Reshaping a nanobody against ZapA

The target is the bacterial cell division protein ZapA: MKSIKIKIYNREYNIKTDADEEYIHSLASFLEQRLKENTSQVIDLNIPYPLLLAVFKIADDFFRTKTELEEFKKRAEDRSKQLVQILDDALKNGDSRSAAPSEVSKPARQPGDQQEELFK

The starting nanobody, numbered sequentially along its chain: QVQLQESGGGLVQPGGSLRLSCAASGSTIRGRLVGWYRQVPGKERELVATIIFGSITYFADSARGRFTISRGNAKNTVYLQMNNLKPEDTAVYYCWSKRILARAEPTWGQGTQVTVSS

All structures and binding outcomes here are computed, and none has been checked by experiment.

1. What does A102P/P106K do in the nanobody's CDR3 loop? Result: predicted binding is improved. Neither original residue makes steady contact, whereas P102 rests against ZapA's R64 and K106 forms a salt bridge with its E22. A stiffer loop and a new charge pair could each help, but their effects are not separated. This candidate becomes the current lead.

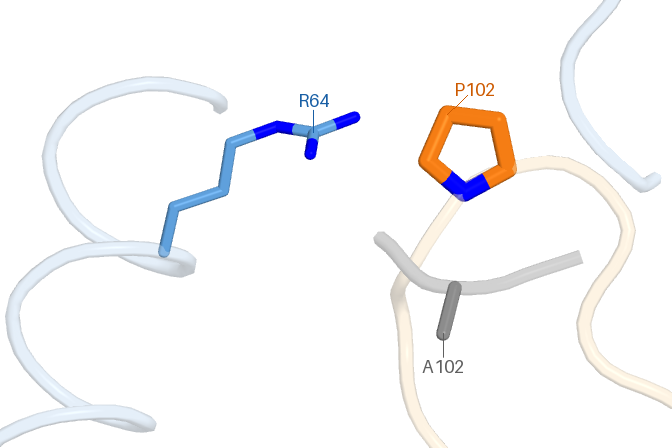
A102P near ZapA's R64, with the old side chain in gray, the new one in orange and target residues in blue. Dashes in these pictures mark polar contacts in a single prediction; the text goes by what most predictions agree on, which may be fewer bonds.

2. How does Y58S/L101I fare? Result: predicted binding is much weaker, with no reliable docking. In the current lead, Y58 in CDR2 lies against ZapA's H25, while L101 in CDR3 only grazes its R64. Losing the aromatic ring is a plausible cause, though isoleucine's branching near the backbone could also disturb CDR3.

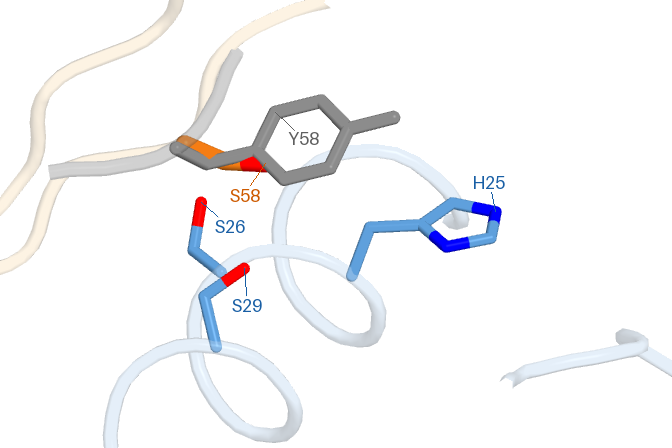
Y58S beside ZapA's H25, S26 and S29.

3. What happens with T50I in CDR2? Result: it is computed to be strongly unfavorable, and the complex cannot be modelled with confidence. The threonine sits at the edge of contact with ZapA's E22 and S26. A larger side chain with no hydroxyl may suit that polar spot poorly.

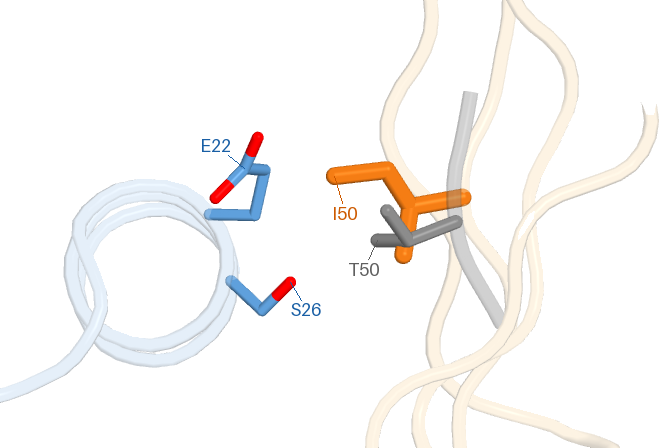
T50I with ZapA's E22 and S26.

4. And Y58F/I100V? Result: predicted binding is sharply reduced, leaving no dependable pose. The nanobody's Y58, which meets ZapA's H25, loses its hydroxyl. Its I100, nestled among the target's Y23, F63, R64 and T67, loses a carbon. Both changes are chemically modest, and either or both could be responsible.

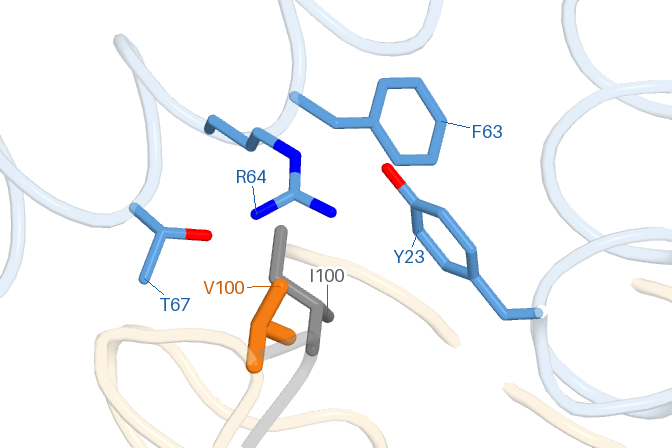
I100V among ZapA's Y23, F63, R64 and T67.

5. What is the effect of F53L in CDR2? Result: predicted binding is weaker. Leucine keeps the phenylalanine's contacts with ZapA's F63 and K66 and also reaches T67, but the backbone hydrogen bond between the nanobody's G31 and that threonine disappears. A flat ring probably fits this surface better than a branched chain.

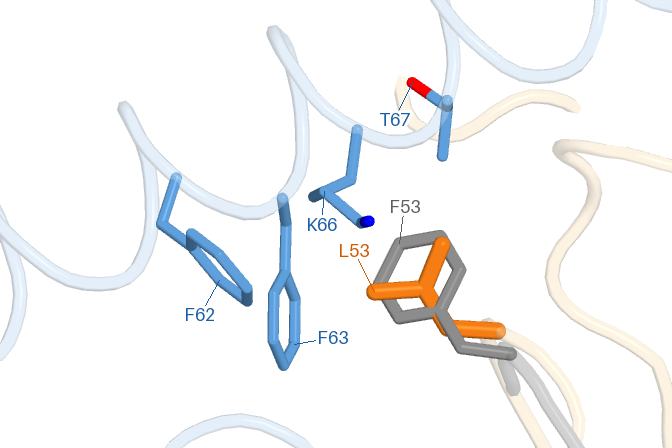
F53L next to ZapA's F62, F63, K66 and T67.

6. How does R30L play out in CDR1? Result: predicted binding is greatly reduced, and no convincing pose emerges. The arginine forms salt bridges with ZapA's E70 and E77. Leucine cannot pair with either glutamate, which suggests that this position depends on a long, positively charged side chain.

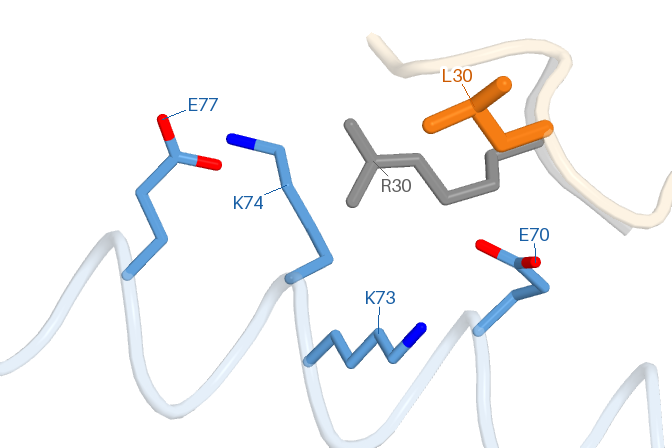
R30L facing ZapA's E70, K73, K74 and E77.

7. What about K106V in CDR3? Result: the substitution is computed to be highly unfavorable, with no trustworthy docking. Valine gives up the lysine's salt bridge to ZapA's E22, which points to a role for the charge. The starting design docks with proline here, however, so valine may also be awkward for the loop itself.

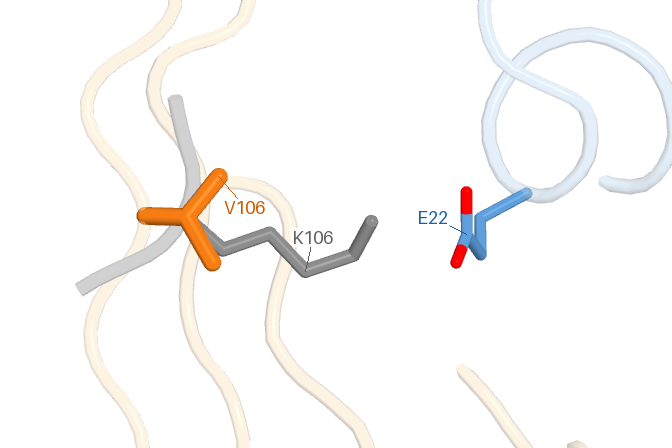
K106V beside ZapA's E22.

8. Where does L101Q take the design? Result: predicted binding is stronger. The leucine brushes ZapA's R64, and the glutamine just as lightly brushes its Y23. Elsewhere, the nanobody's K98 gains a salt bridge to the target's E22, while G31 loses its hydrogen bond to the target's T67. A polar residue may suit this lightly engaged position and let CDR3 settle differently. This candidate is now the current lead.

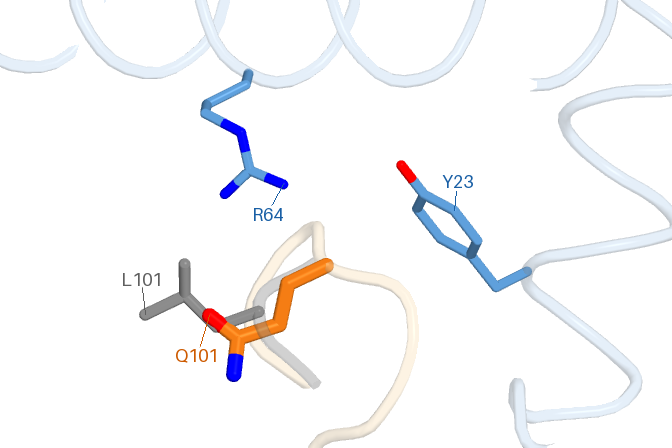
L101Q near ZapA's Y23 and R64.

9. Does I56V in CDR2 make a difference? Result: predicted binding is essentially unchanged. Valine lies against ZapA's S29 and F30 just as isoleucine does, so the smaller branched hydrophobe appears sufficient. The current lead keeps I56.

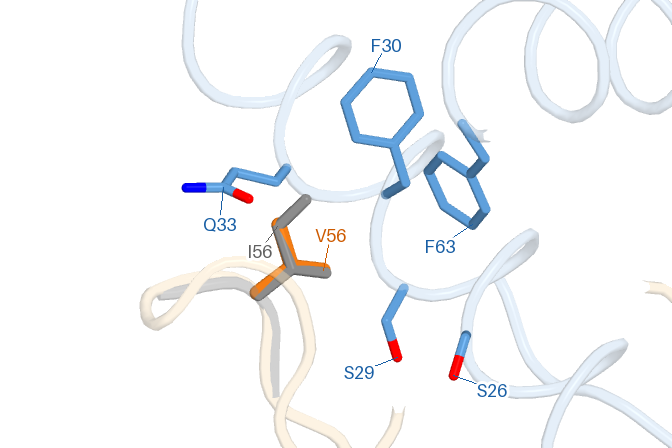
I56V with ZapA's S26, S29, F30, Q33 and F63.

10. What follows from Q101R in CDR3? Result: predicted binding stays about the same. The glutamine only skims ZapA's Y23, and the arginine skims Y23 and R64. Small shifts elsewhere bring the nanobody's T28 against the target's K74, but also put its R30 near the like-charged K73. Position 101 seems to accept either long polar residue, and Q101 stays.

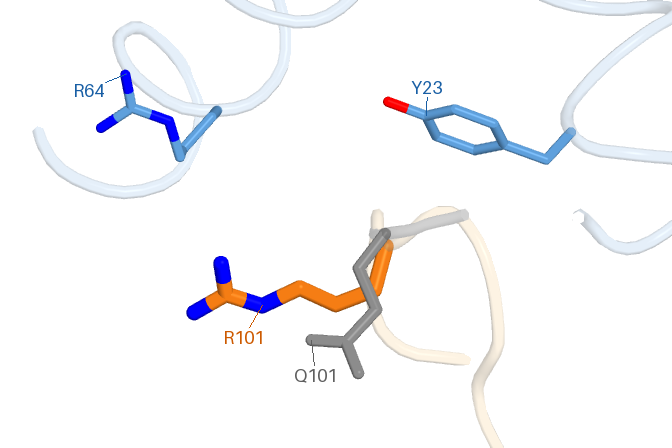
Q101R near ZapA's Y23 and R64.

11. How does I56P/Q101L turn out? Result: predicted binding is far weaker, and the nanobody has no credible placement. Proline replaces the side chain touching ZapA's S29 and F30 and constrains the CDR2 backbone. Leucine at position 101 undoes the favorable substitution from candidate 8. Both could contribute to the drop.

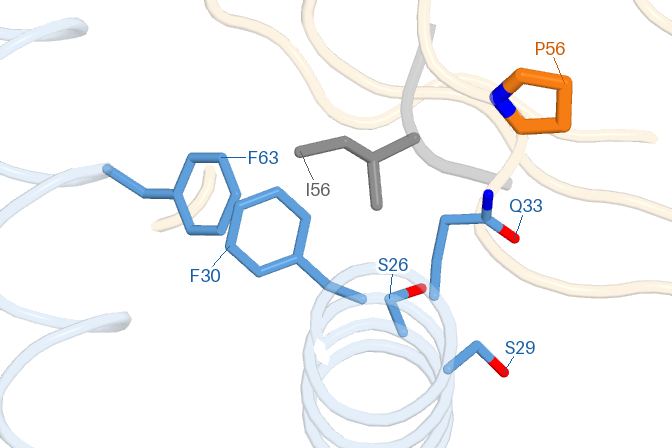
I56P with ZapA's S26, S29, F30, Q33 and F63.

12. What comes of F53D/P102Y? Result: the pair is computed to be unfavorable. D53 forms a salt bridge with ZapA's K66 but gives up the ring's contact with F63. In the current lead, P102 touches the target's Y23 and shares a backbone hydrogen bond with its D20; Y102 instead touches A19 and hydrogen-bonds to D18 and D60. The nanobody's R30 also loses its salt bridges to the target's E70 and E77. The new polar contacts apparently fail to cover these losses.

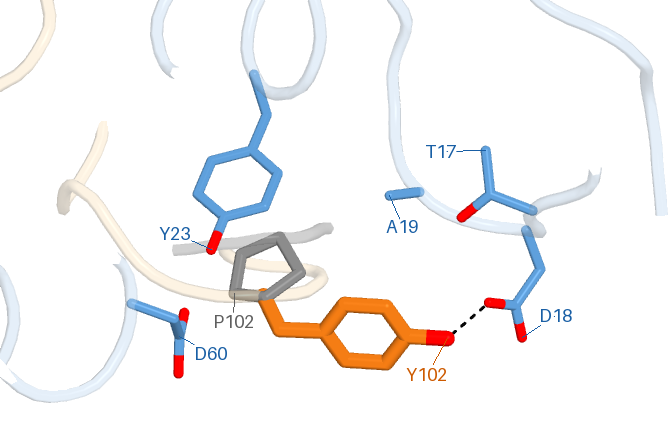
P102Y among ZapA's T17, D18, A19, Y23 and D60.

13. What does I56E/R103W bring? Result: predicted binding is heavily reduced. E56 still reaches ZapA's F30 and now meets F63, placing a charge against aromatic rings. In CDR3, R103 touches the target's A19 and hydrogen-bonds to its D18 backbone, whereas W103 finds no lasting contact. The nanobody's K98 also loses its salt bridge to the target's E22. Either substitution is a plausible culprit.

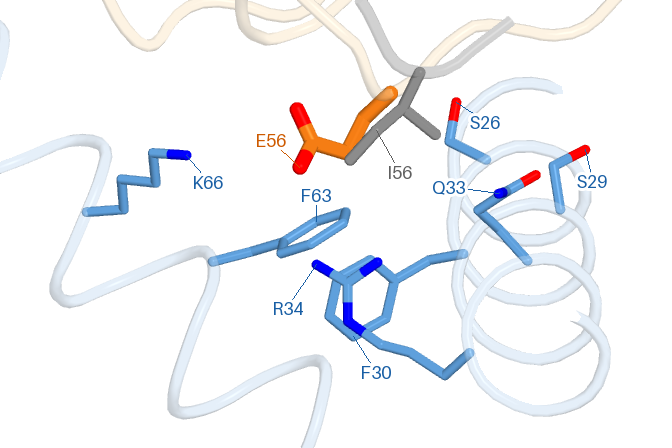
I56E with ZapA's F30, F63 and neighboring residues.

14. How does the design respond to I100P in CDR3? Result: predicted binding is improved. Proline keeps the isoleucine's contact with ZapA's F63, adds T67, and hydrogen-bonds through its backbone to Y23. The nanobody's G31 regains its bond to the target's T67, and L33 reaches the target's S26. The ring may hold CDR3 in a shape that seats CDR1 better too. This candidate takes over as the current lead.

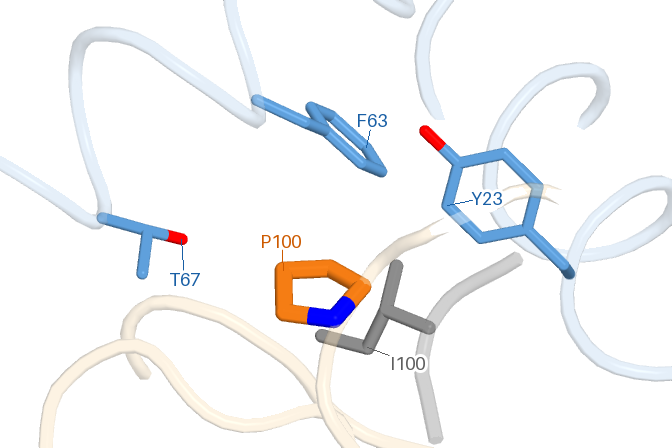
I100P beside ZapA's Y23, F63 and T67.

15. What does I56P do on its own? Result: predicted binding is reduced. The isoleucine now lies against ZapA's S29, F30 and F63, while proline makes only glancing contact with S29. Next door, the nanobody's T57 loses its backbone hydrogen bond to that serine. Proline probably bends CDR2 away from the aromatic patch.

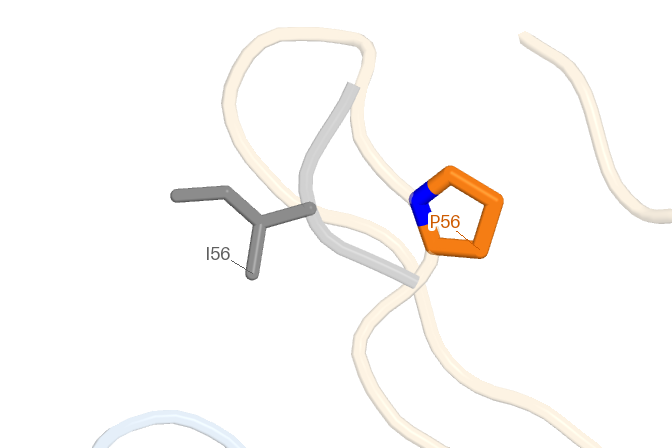
I56P, with no ZapA residue near enough to be drawn.

16. And L33G in CDR1? Result: it is computed to be unfavorable. The leucine fits against ZapA's E22, Y23 and S26, and glycine has no side chain to maintain those contacts. The nanobody's P102 also slips off the target's A19. Removing the leucine likely leaves a gap and loosens the loop.

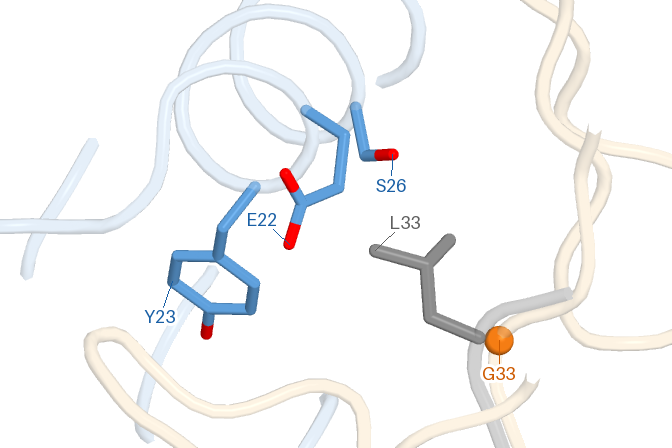
L33G with ZapA's E22, Y23 and S26.

The best design is candidate 14, which carries I100P/L101Q/A102P/P106K, all in CDR3. Its interface is modelled with confidence, and its predicted binding is far stronger than the starting nanobody's.

Its sequence is: QVQLQESGGGLVQPGGSLRLSCAASGSTIRGRLVGWYRQVPGKERELVATIIFGSITYFADSARGRFTISRGNAKNTVYLQMNNLKPEDTAVYYCWSKRPQPRAEKTWGQGTQVTVSS

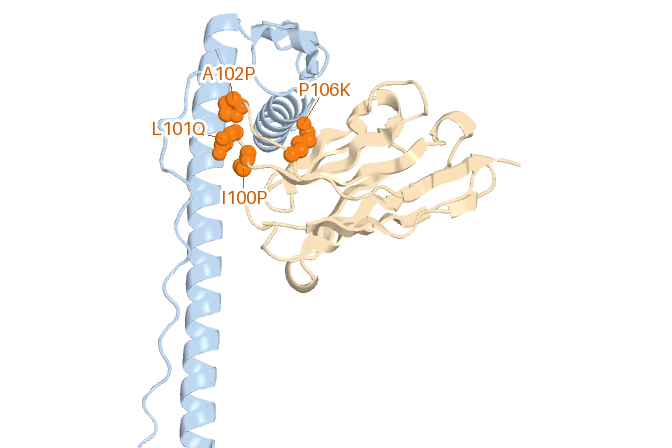
The final complex, with ZapA in pale blue, the nanobody in pale orange and the substituted side chains as orange spheres.

So what does ZapA want from a binder? The predictions favor hydrophobic cover for its F30 and F63, supplied by the nanobody's I52, an aromatic ring at 53 and isoleucine or valine at 56. They favor positive charge opposite its acidic residues: R30 for ZapA's E70 and E77, and K98 and K106 for its D20 and E22. The nanobody's L33 fills the space by the target's Y23. In CDR3, the preferred arrangement is a long polar residue at 101 between prolines at 100 and 102, though P102 is never tested alone.

The predictions argue against replacing R30 or K106 with a hydrophobe, putting isoleucine at 50, removing the side chain at 33, or placing proline at 56. Keeping the nanobody's Y58 and R103 also looks prudent, although that evidence comes only from paired substitutions.